Designing a minibinder against a nucleotide pyrophosphohydrolase

The starting design is a 64-residue minibinder with three helices: HFRLAQLVLEYEENKIKFDEDSEEDVKEVDDVVDEVFGDSFSKEQREGIKKIYIAILLLVNEQQ

It sits against a helix and the adjoining loop of its target, a nucleotide pyrophosphohydrolase from a Chloroflexota bacterium: MPPLTVVQAQVDEWAARYWNGQYWPPLANLARLVEEVGEVARAVNQVHGPKRVKPDEEQAEIGGELADALFTLVCIANSTGVDLQRAFDAALEKYQVRDEGRSIS

Co-folded model of the target and the binder:
Amino acid sequence: MPPLTVVQAQVDEWAARYWNGQYWPPLANLARLVEEVGEVARAVNQVHGPKRVKPDEEQAEIGGELADALFTLVCIANSTGVDLQRAFDAALEKYQVRDEGRSIS
Amino acid sequence: HFRLAQLVLEYEENKIKFDEDSEEDVKEVDDVVDEVFGDSFSKEQREGIKKIYIAILLLVNEQQ
Repeated sequence: MPPLTVVQAQVDEWAARYWNGQYWPPLANLARLVEEVGEVARAVNQVHGPKRVKPDEEQAEIGGELADALFTLVCIANSTGVDLQRAFDAALEKYQVRDEGRSIS
Repeated sequence: HFRLAQLVLEYEENKIKFDEDSEEDVKEVDDVVDEVFGDSFSKEQREGIKKIYIAILLLVNEQQ
């Protein structure tokens, strides 16, 4: 199975097991995503603030916050019937066409 | 946990309409944004975050 299809299935299984198959409505999950993005911003900004963290601690914290944001994105996709793998492949193809058209020989 | 998301959910599930001209409705958003983001963002930055949540709540109004 494609990687994003596997991730969507894992989150659907989580929702079935722990949430009785009930996702929050998409706008509520969007509000949740904004909160998660704020945590990513905090984690990224710690390197430049007066309080520094060790490099390995910084990487683990950023990874955790990114995973939380991804989980919420997948909830939105699952609750709206979006196929993320298909959408991502289409986006990459769009970017490739645009970027190849800027080549100078 | 996800206090702003739960606020949006409350409006949507109960079919409550957010009134951007209501001092009480706006204050509720202000208070929760300050609680959630007050340790991480300046007051000026939180004004920007507040506008995002007000926009979401106005979109919820349109679904009703």

On the binder's first helix, A5, Q6, V8, L9 and E12 cover a patch formed by target W24, P25, A28, A31 and R32. The backbone at binder L4 and A5 hydrogen-bonds to target E35, with binder F2 lying alongside. Binder F37 and F41 rest on target E35 and G38, while Y53, I56, L59 and V60 of the third helix line target L27, L30, A31 and V34. Every structure and outcome here is computed, not measured.

1. What would you expect if F37Y/I52S were applied to the binder? Expect weaker binding, so the start remains the working design. Binder F37 lies against target E35, and binder I52 grazes target V34, but the variant cannot be placed reliably. Both edits put a hydroxyl on a formerly nonpolar position, which may disturb the interface or the binder's core.

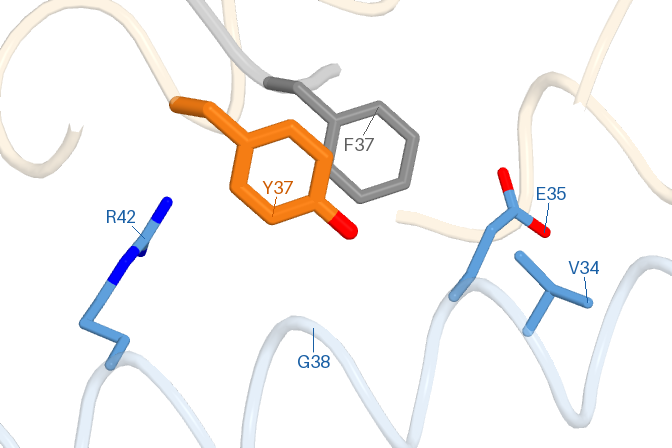
F37Y is shown with the old side chain in gray, the new one in orange, and target V34, E35, G38 and R42 in blue. Each close-up shows one of several predicted models, with close polar atoms joined by dashes; a bond that most other predictions lack is treated as absent in the text.

2. Does the K15G/L59A design lose predicted affinity? No, predicted affinity is about the same, and the edits are not kept. Loop position 15 makes no lasting contact as lysine or glycine. In the third helix, alanine at 59 still touches target L27, suggesting that leucine's extra length is dispensable.

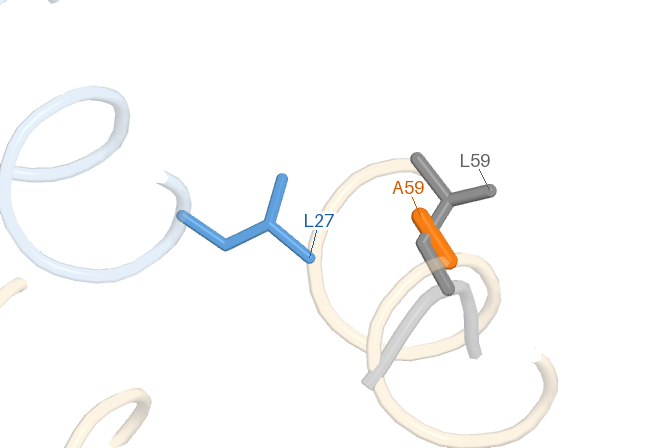
L59A is shown beside target L27.

3. Would E12M/V60E be predicted to bind better or worse than the working design? Worse, and it is set aside. Binder E12 and V60 meet target P25 and L27 respectively, whereas the variant has no dependable placement. A charged glutamate facing leucine is a plausible cause, though the methionine may contribute.

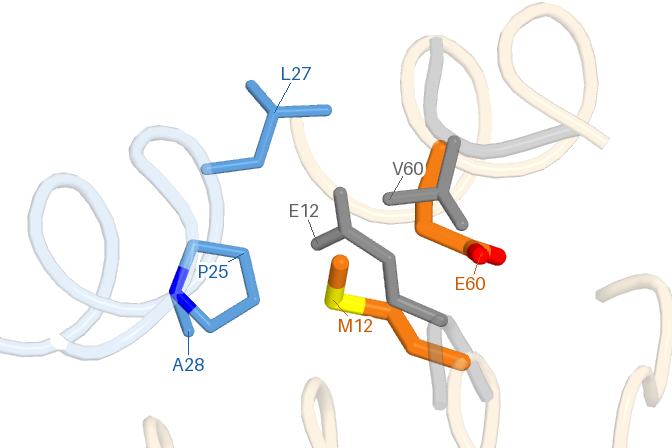
E12M/V60E is shown with target P25, L27 and A28.

4. What should happen with R3P/E12Q? Expect stronger binding; this becomes the working design. Position 3 only brushes target E35 before and after, and position 12 stays against target P25, so the contacts do not explain the gain. Proline may steady the start of the first helix, or neutral glutamine may suit the nonpolar patch better than glutamate.

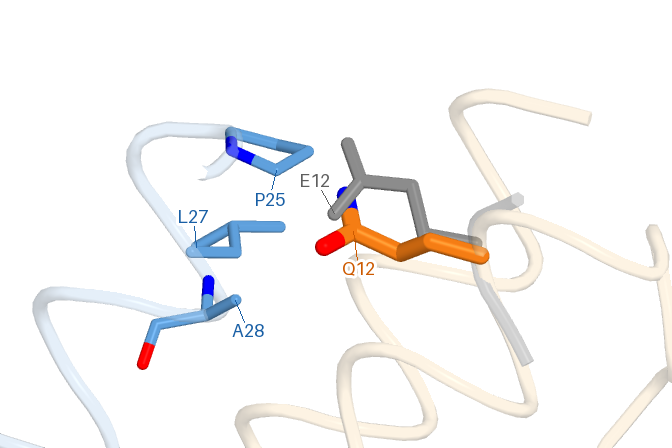
E12Q is shown near target P25, L27 and A28.

5. Does L9K/F41L lose affinity in the prediction? Yes, the predicted loss is large, and both edits are dropped. Binder L9 nestles among target W24, P25 and A28, and binder F41 covers target G38 and A41. No trustworthy pose emerges for the variant. It probably suffers from putting charge into a hydrophobic patch, removing a broad ring, or both.

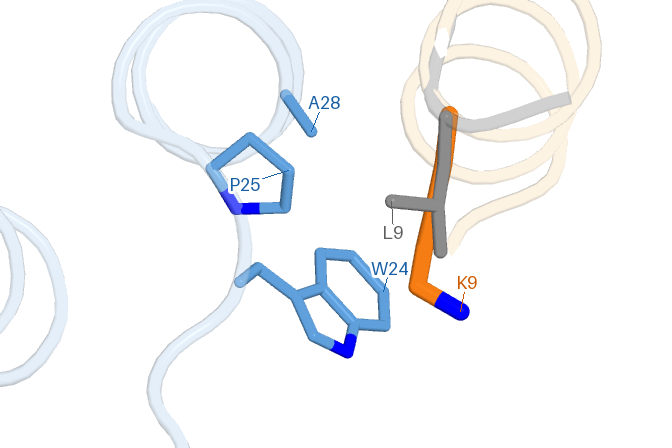
L9K is shown with target W24, P25 and A28.

6. Would D39E/F41L be expected to bind better or worse than the working design? Worse, so it is not kept. Position 39, in the second helix, has no stable contact with either side chain. At loop position 41, leucine only skims target A41, where phenylalanine covers both G38 and A41. A flat ring may fit these small residues better, though D39E could share the cost.

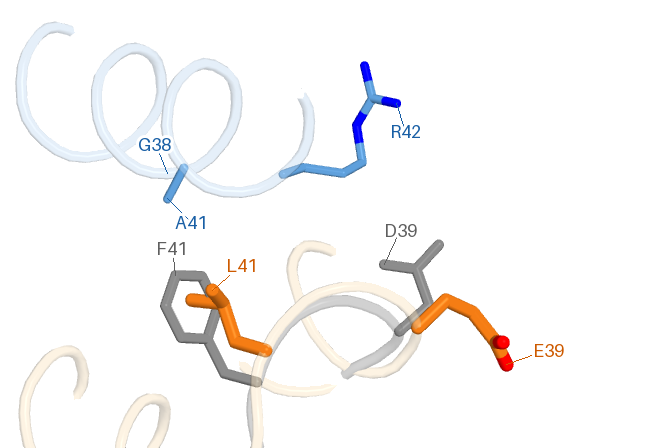
D39E/F41L is shown with target G38, A41 and R42.

7. What would you expect from L9G/V60M? Expect much weaker binding, leaving the working design unchanged. The contacts of binder L9 with target W24, P25 and A28, and of binder V60 with target L27, give way to an uncertain pose. Glycine removes the side chain and tends to loosen helices, which makes it a likely cause, but methionine's effect is not separated.

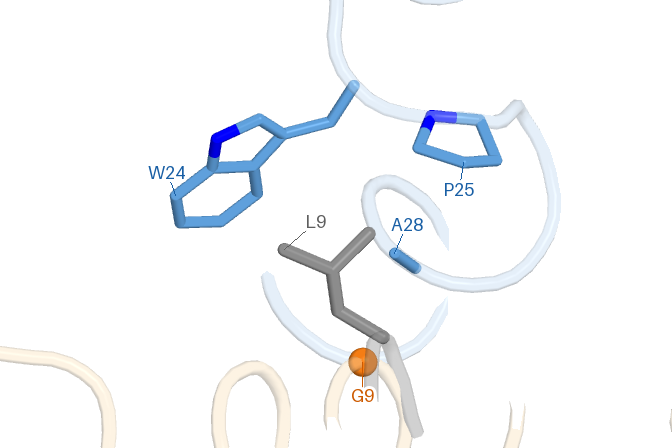
L9G is shown with target W24, P25 and A28.

8. Does L4F/D39E lose predicted affinity? Yes, and it is discarded. Phenylalanine keeps leucine's packing and backbone hydrogen bond with target E35 and also reaches target A31, while position 39 remains uninvolved. Binder V8 loses target A31, although binder V36 gains a backbone hydrogen bond to target R42. The ring may shift the binder's seating, so new contacts need not mean a better fit.

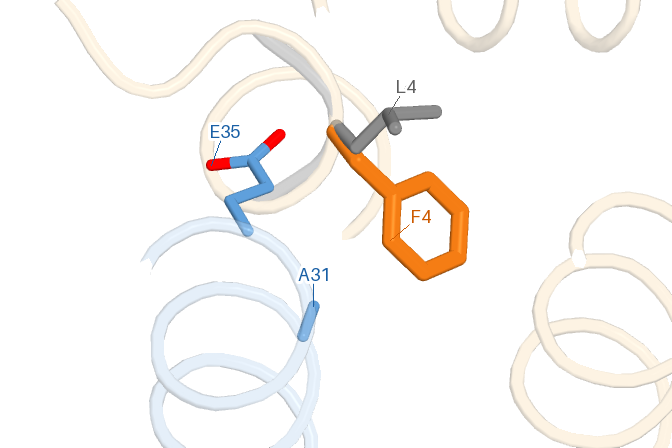
L4F is shown beside target A31 and E35.

9. Would L4K/Q12P bind better or worse than the working design? Far worse, by prediction, and neither edit stays. Binder L4 holds target E35 and binder Q12 touches target P25, but the variant's placement is unresolved. Proline late in the first helix could distort it, and lysine may be a poor substitute for leucine's packing even beside an acid.

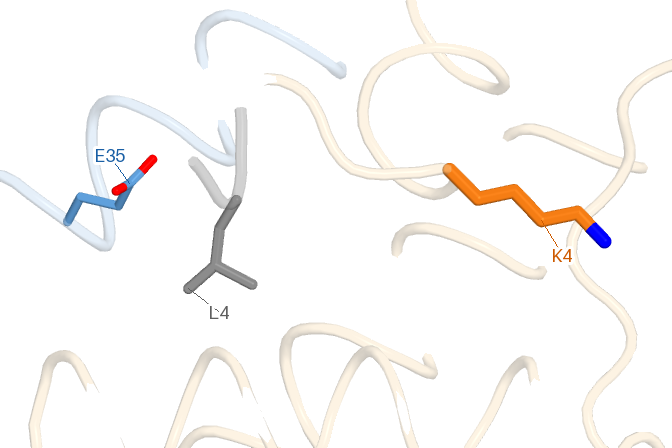
L4K is shown near target E35, with the variant laid onto the earlier design's pose.

10. What would you expect if H1R/L57F were applied? Expect stronger binding, and both edits carry forward. Neither the terminal position 1 nor position 57 in the third helix touches the target consistently, before or after. Binder F37, however, now reaches target V34. The benefit may be indirect, perhaps through repacking between the binder's helices, and cannot be assigned to either edit.

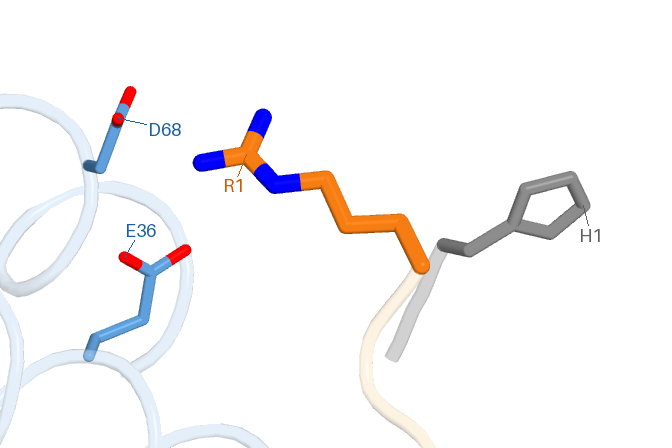
H1R is shown with target E36 and D68.

11. Does G38K/I49V lose predicted affinity? No, it gains predicted affinity and becomes the working design. These positions, in the second and third helices, make no regular target contact in either form. Yet binder S40 now rests on target G38 and hydrogen-bonds to its backbone, suggesting that the end of the second helix settles more closely against the target.

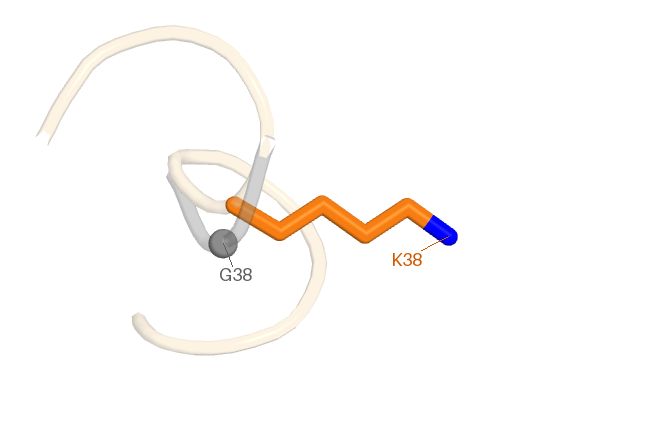
Binder edit G38K is shown, with no target residue close enough to be drawn.

12. Would Q6N/E20P be predicted to bind better or worse than the working design? Neither; it is about the same and is not adopted. Glutamine at 6 lies against target W24, which the shorter asparagine hardly reaches. Loop position 20 stays out of steady contact. The packing from position 6 therefore appears to contribute little.

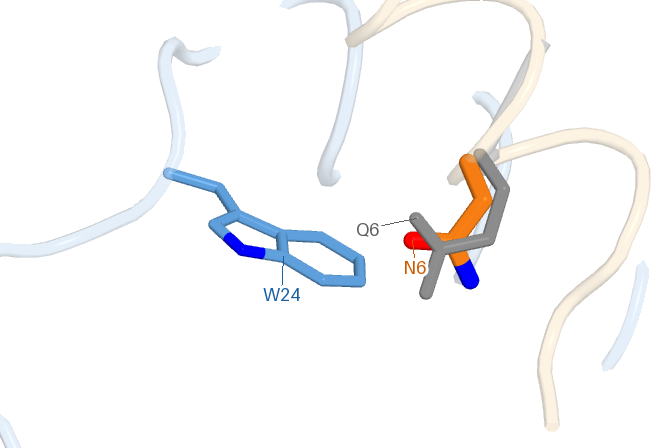
Q6N is shown beside target W24.

13. What should A5Y/V36R do? Expect much weaker binding, so the working design stands. Tyrosine retains alanine's contacts, adds target A28 and hydrogen-bonds to target W24. At 36, a glancing contact with target E35 becomes packing and salt bridges to target E35 and E39. But binder Q6 loses target W24, and binder Y53 loses a hydrogen bond to the backbone of target E35. Bulk at 5 may wedge the surfaces apart, outweighing the additions.

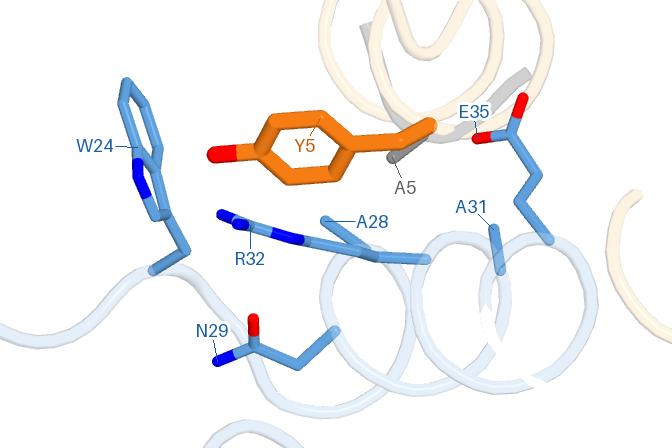
A5Y is shown among target W24, A28, A31, R32 and E35.

14. Does Q12F/Q63W lose predicted affinity? No, it is roughly preserved, and the working design stays. Phenylalanine at 12 keeps target P25 and adds L27, while tryptophan at 63, ending the third helix, keeps target L27 and adds P26. Binder L9 loses target A28. This edge seems to accommodate large rings without a net reward.

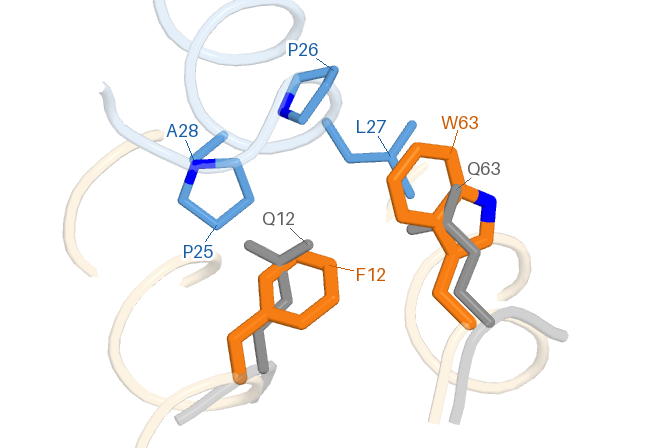
Q12F/Q63W is shown with target P25, P26, L27 and A28.

15. Would P3Y/A5V be expected to bind better or worse than the working design? Far worse, and it is dropped. Position 3 still just grazes target E35. Valine at 5 keeps target W24, A31 and R32 but loses the backbone hydrogen bond to target E35. Binder F2 and L4 also stop packing on that glutamate, although binder F2 gains a backbone hydrogen bond to it and binder V36 now lies against it. Branched valine may crowd the site, and removing proline may add to the disruption.

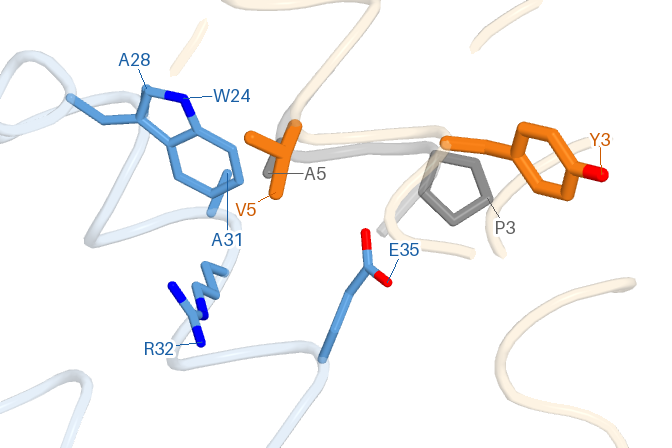
P3Y/A5V is shown with target W24, A28, A31, R32 and E35.

16. What would you expect from P3Q/Q63H? Expect weaker binding; the edits are left behind. Glutamine at 3 forms a backbone hydrogen bond to target E35, which proline only brushes, while histidine at 63 gives up most of glutamine's contact with target L27. The lost packing, or the loss of proline's rigidity, may outweigh the new bond.

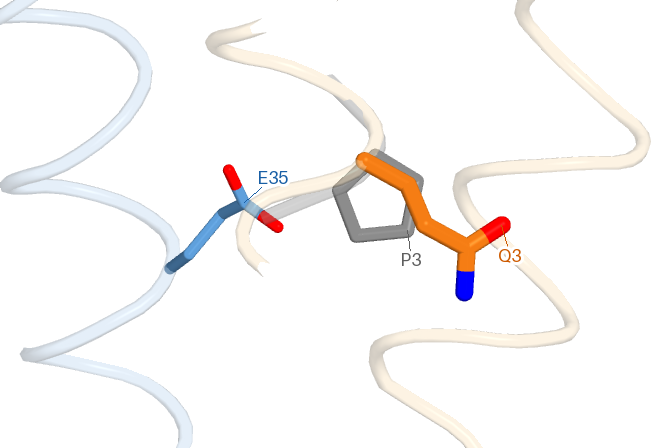
P3Q is shown beside target E35.

17. Does A5W/V60I lose predicted affinity? Yes, by a large margin, and it is not kept. Isoleucine at 60 still meets target L27. Tryptophan at 5 trades target A31 for A28 and keeps alanine's other contacts. Binder Q6 and L9 lose target W24 and P25 respectively, and binder Y53 loses its bond to the backbone of target E35, although binder S40 gains a backbone hydrogen bond to target N45. Crowding at 5 is again the likely explanation.

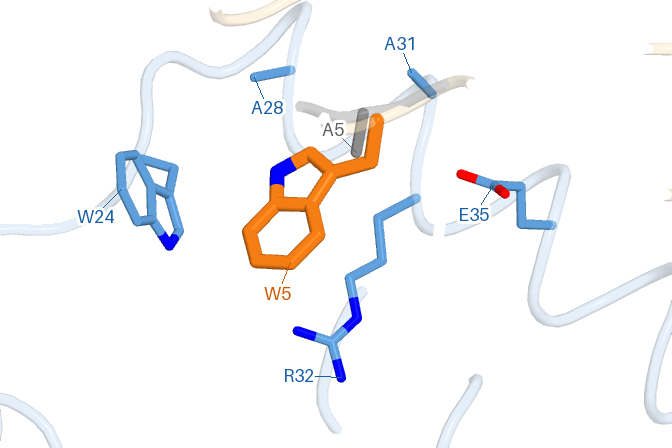
A5W is shown with target W24, A28, A31, R32 and E35.

18. Would L4Y/Q63T bind better or worse than the working design? The prediction is far worse, so nothing changes. Binder L4 engages target E35 and binder Q63 leans on target L27, while the variant finds no convincing position. Tyrosine may be too bulky or polar, or threonine too short, but there are no reliable contacts to decide between them.

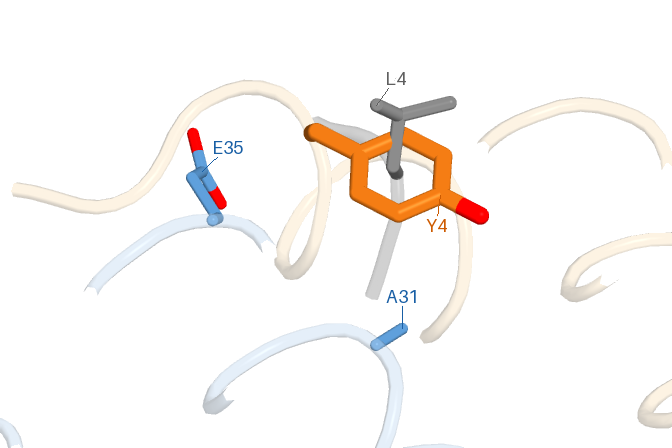
L4Y is shown near target A31 and E35.

The best design overall comes from design 11 and carries H1R/R3P/E12Q/G38K/I49V/L57F. It is predicted to bind far better than the start, with a confidently modelled interface: RFPLAQLVLEYQENKIKFDEDSEEDVKEVDDVVDEVFKDSFSKEQREGVKKIYIAIFLLVNEQQ

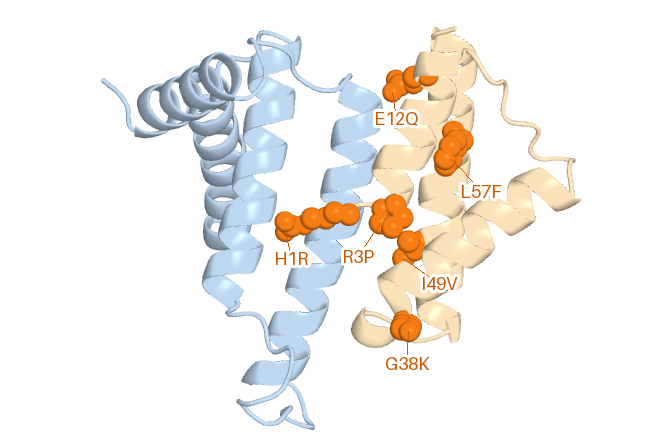
The whole final complex is shown with the target in pale blue, the binder in pale orange, and the side chains that differ from the start as orange spheres.

The predictions favor a first helix seated closely enough for the backbone at binder positions 4 and 5 to hydrogen-bond to target E35. That means leucine at 4, a small alanine at 5, and a hydrophobic leucine at 9 against target W24, P25 and A28. Farther along, they favor aromatic binder F37 and F41 over target V34, G38 and A41, with the hydroxyls of binder S40 and Y53 bonding to the target's backbone. Around target L27, the best design keeps valine at 60 and glutamine at 63, while binder positions 6 and 59 tolerate shorter side chains.

The predicted gains come with proline at 3, glutamine at 12 and edits outside the direct contacts, all leaving the central residues intact. Because edits come in pairs, each single-position preference is an inference. The predictions argue against enlarging position 5, placing charge or glycine at 9, putting rings or lysine at 4, shrinking 41, and introducing proline at 12 or an acid at 60.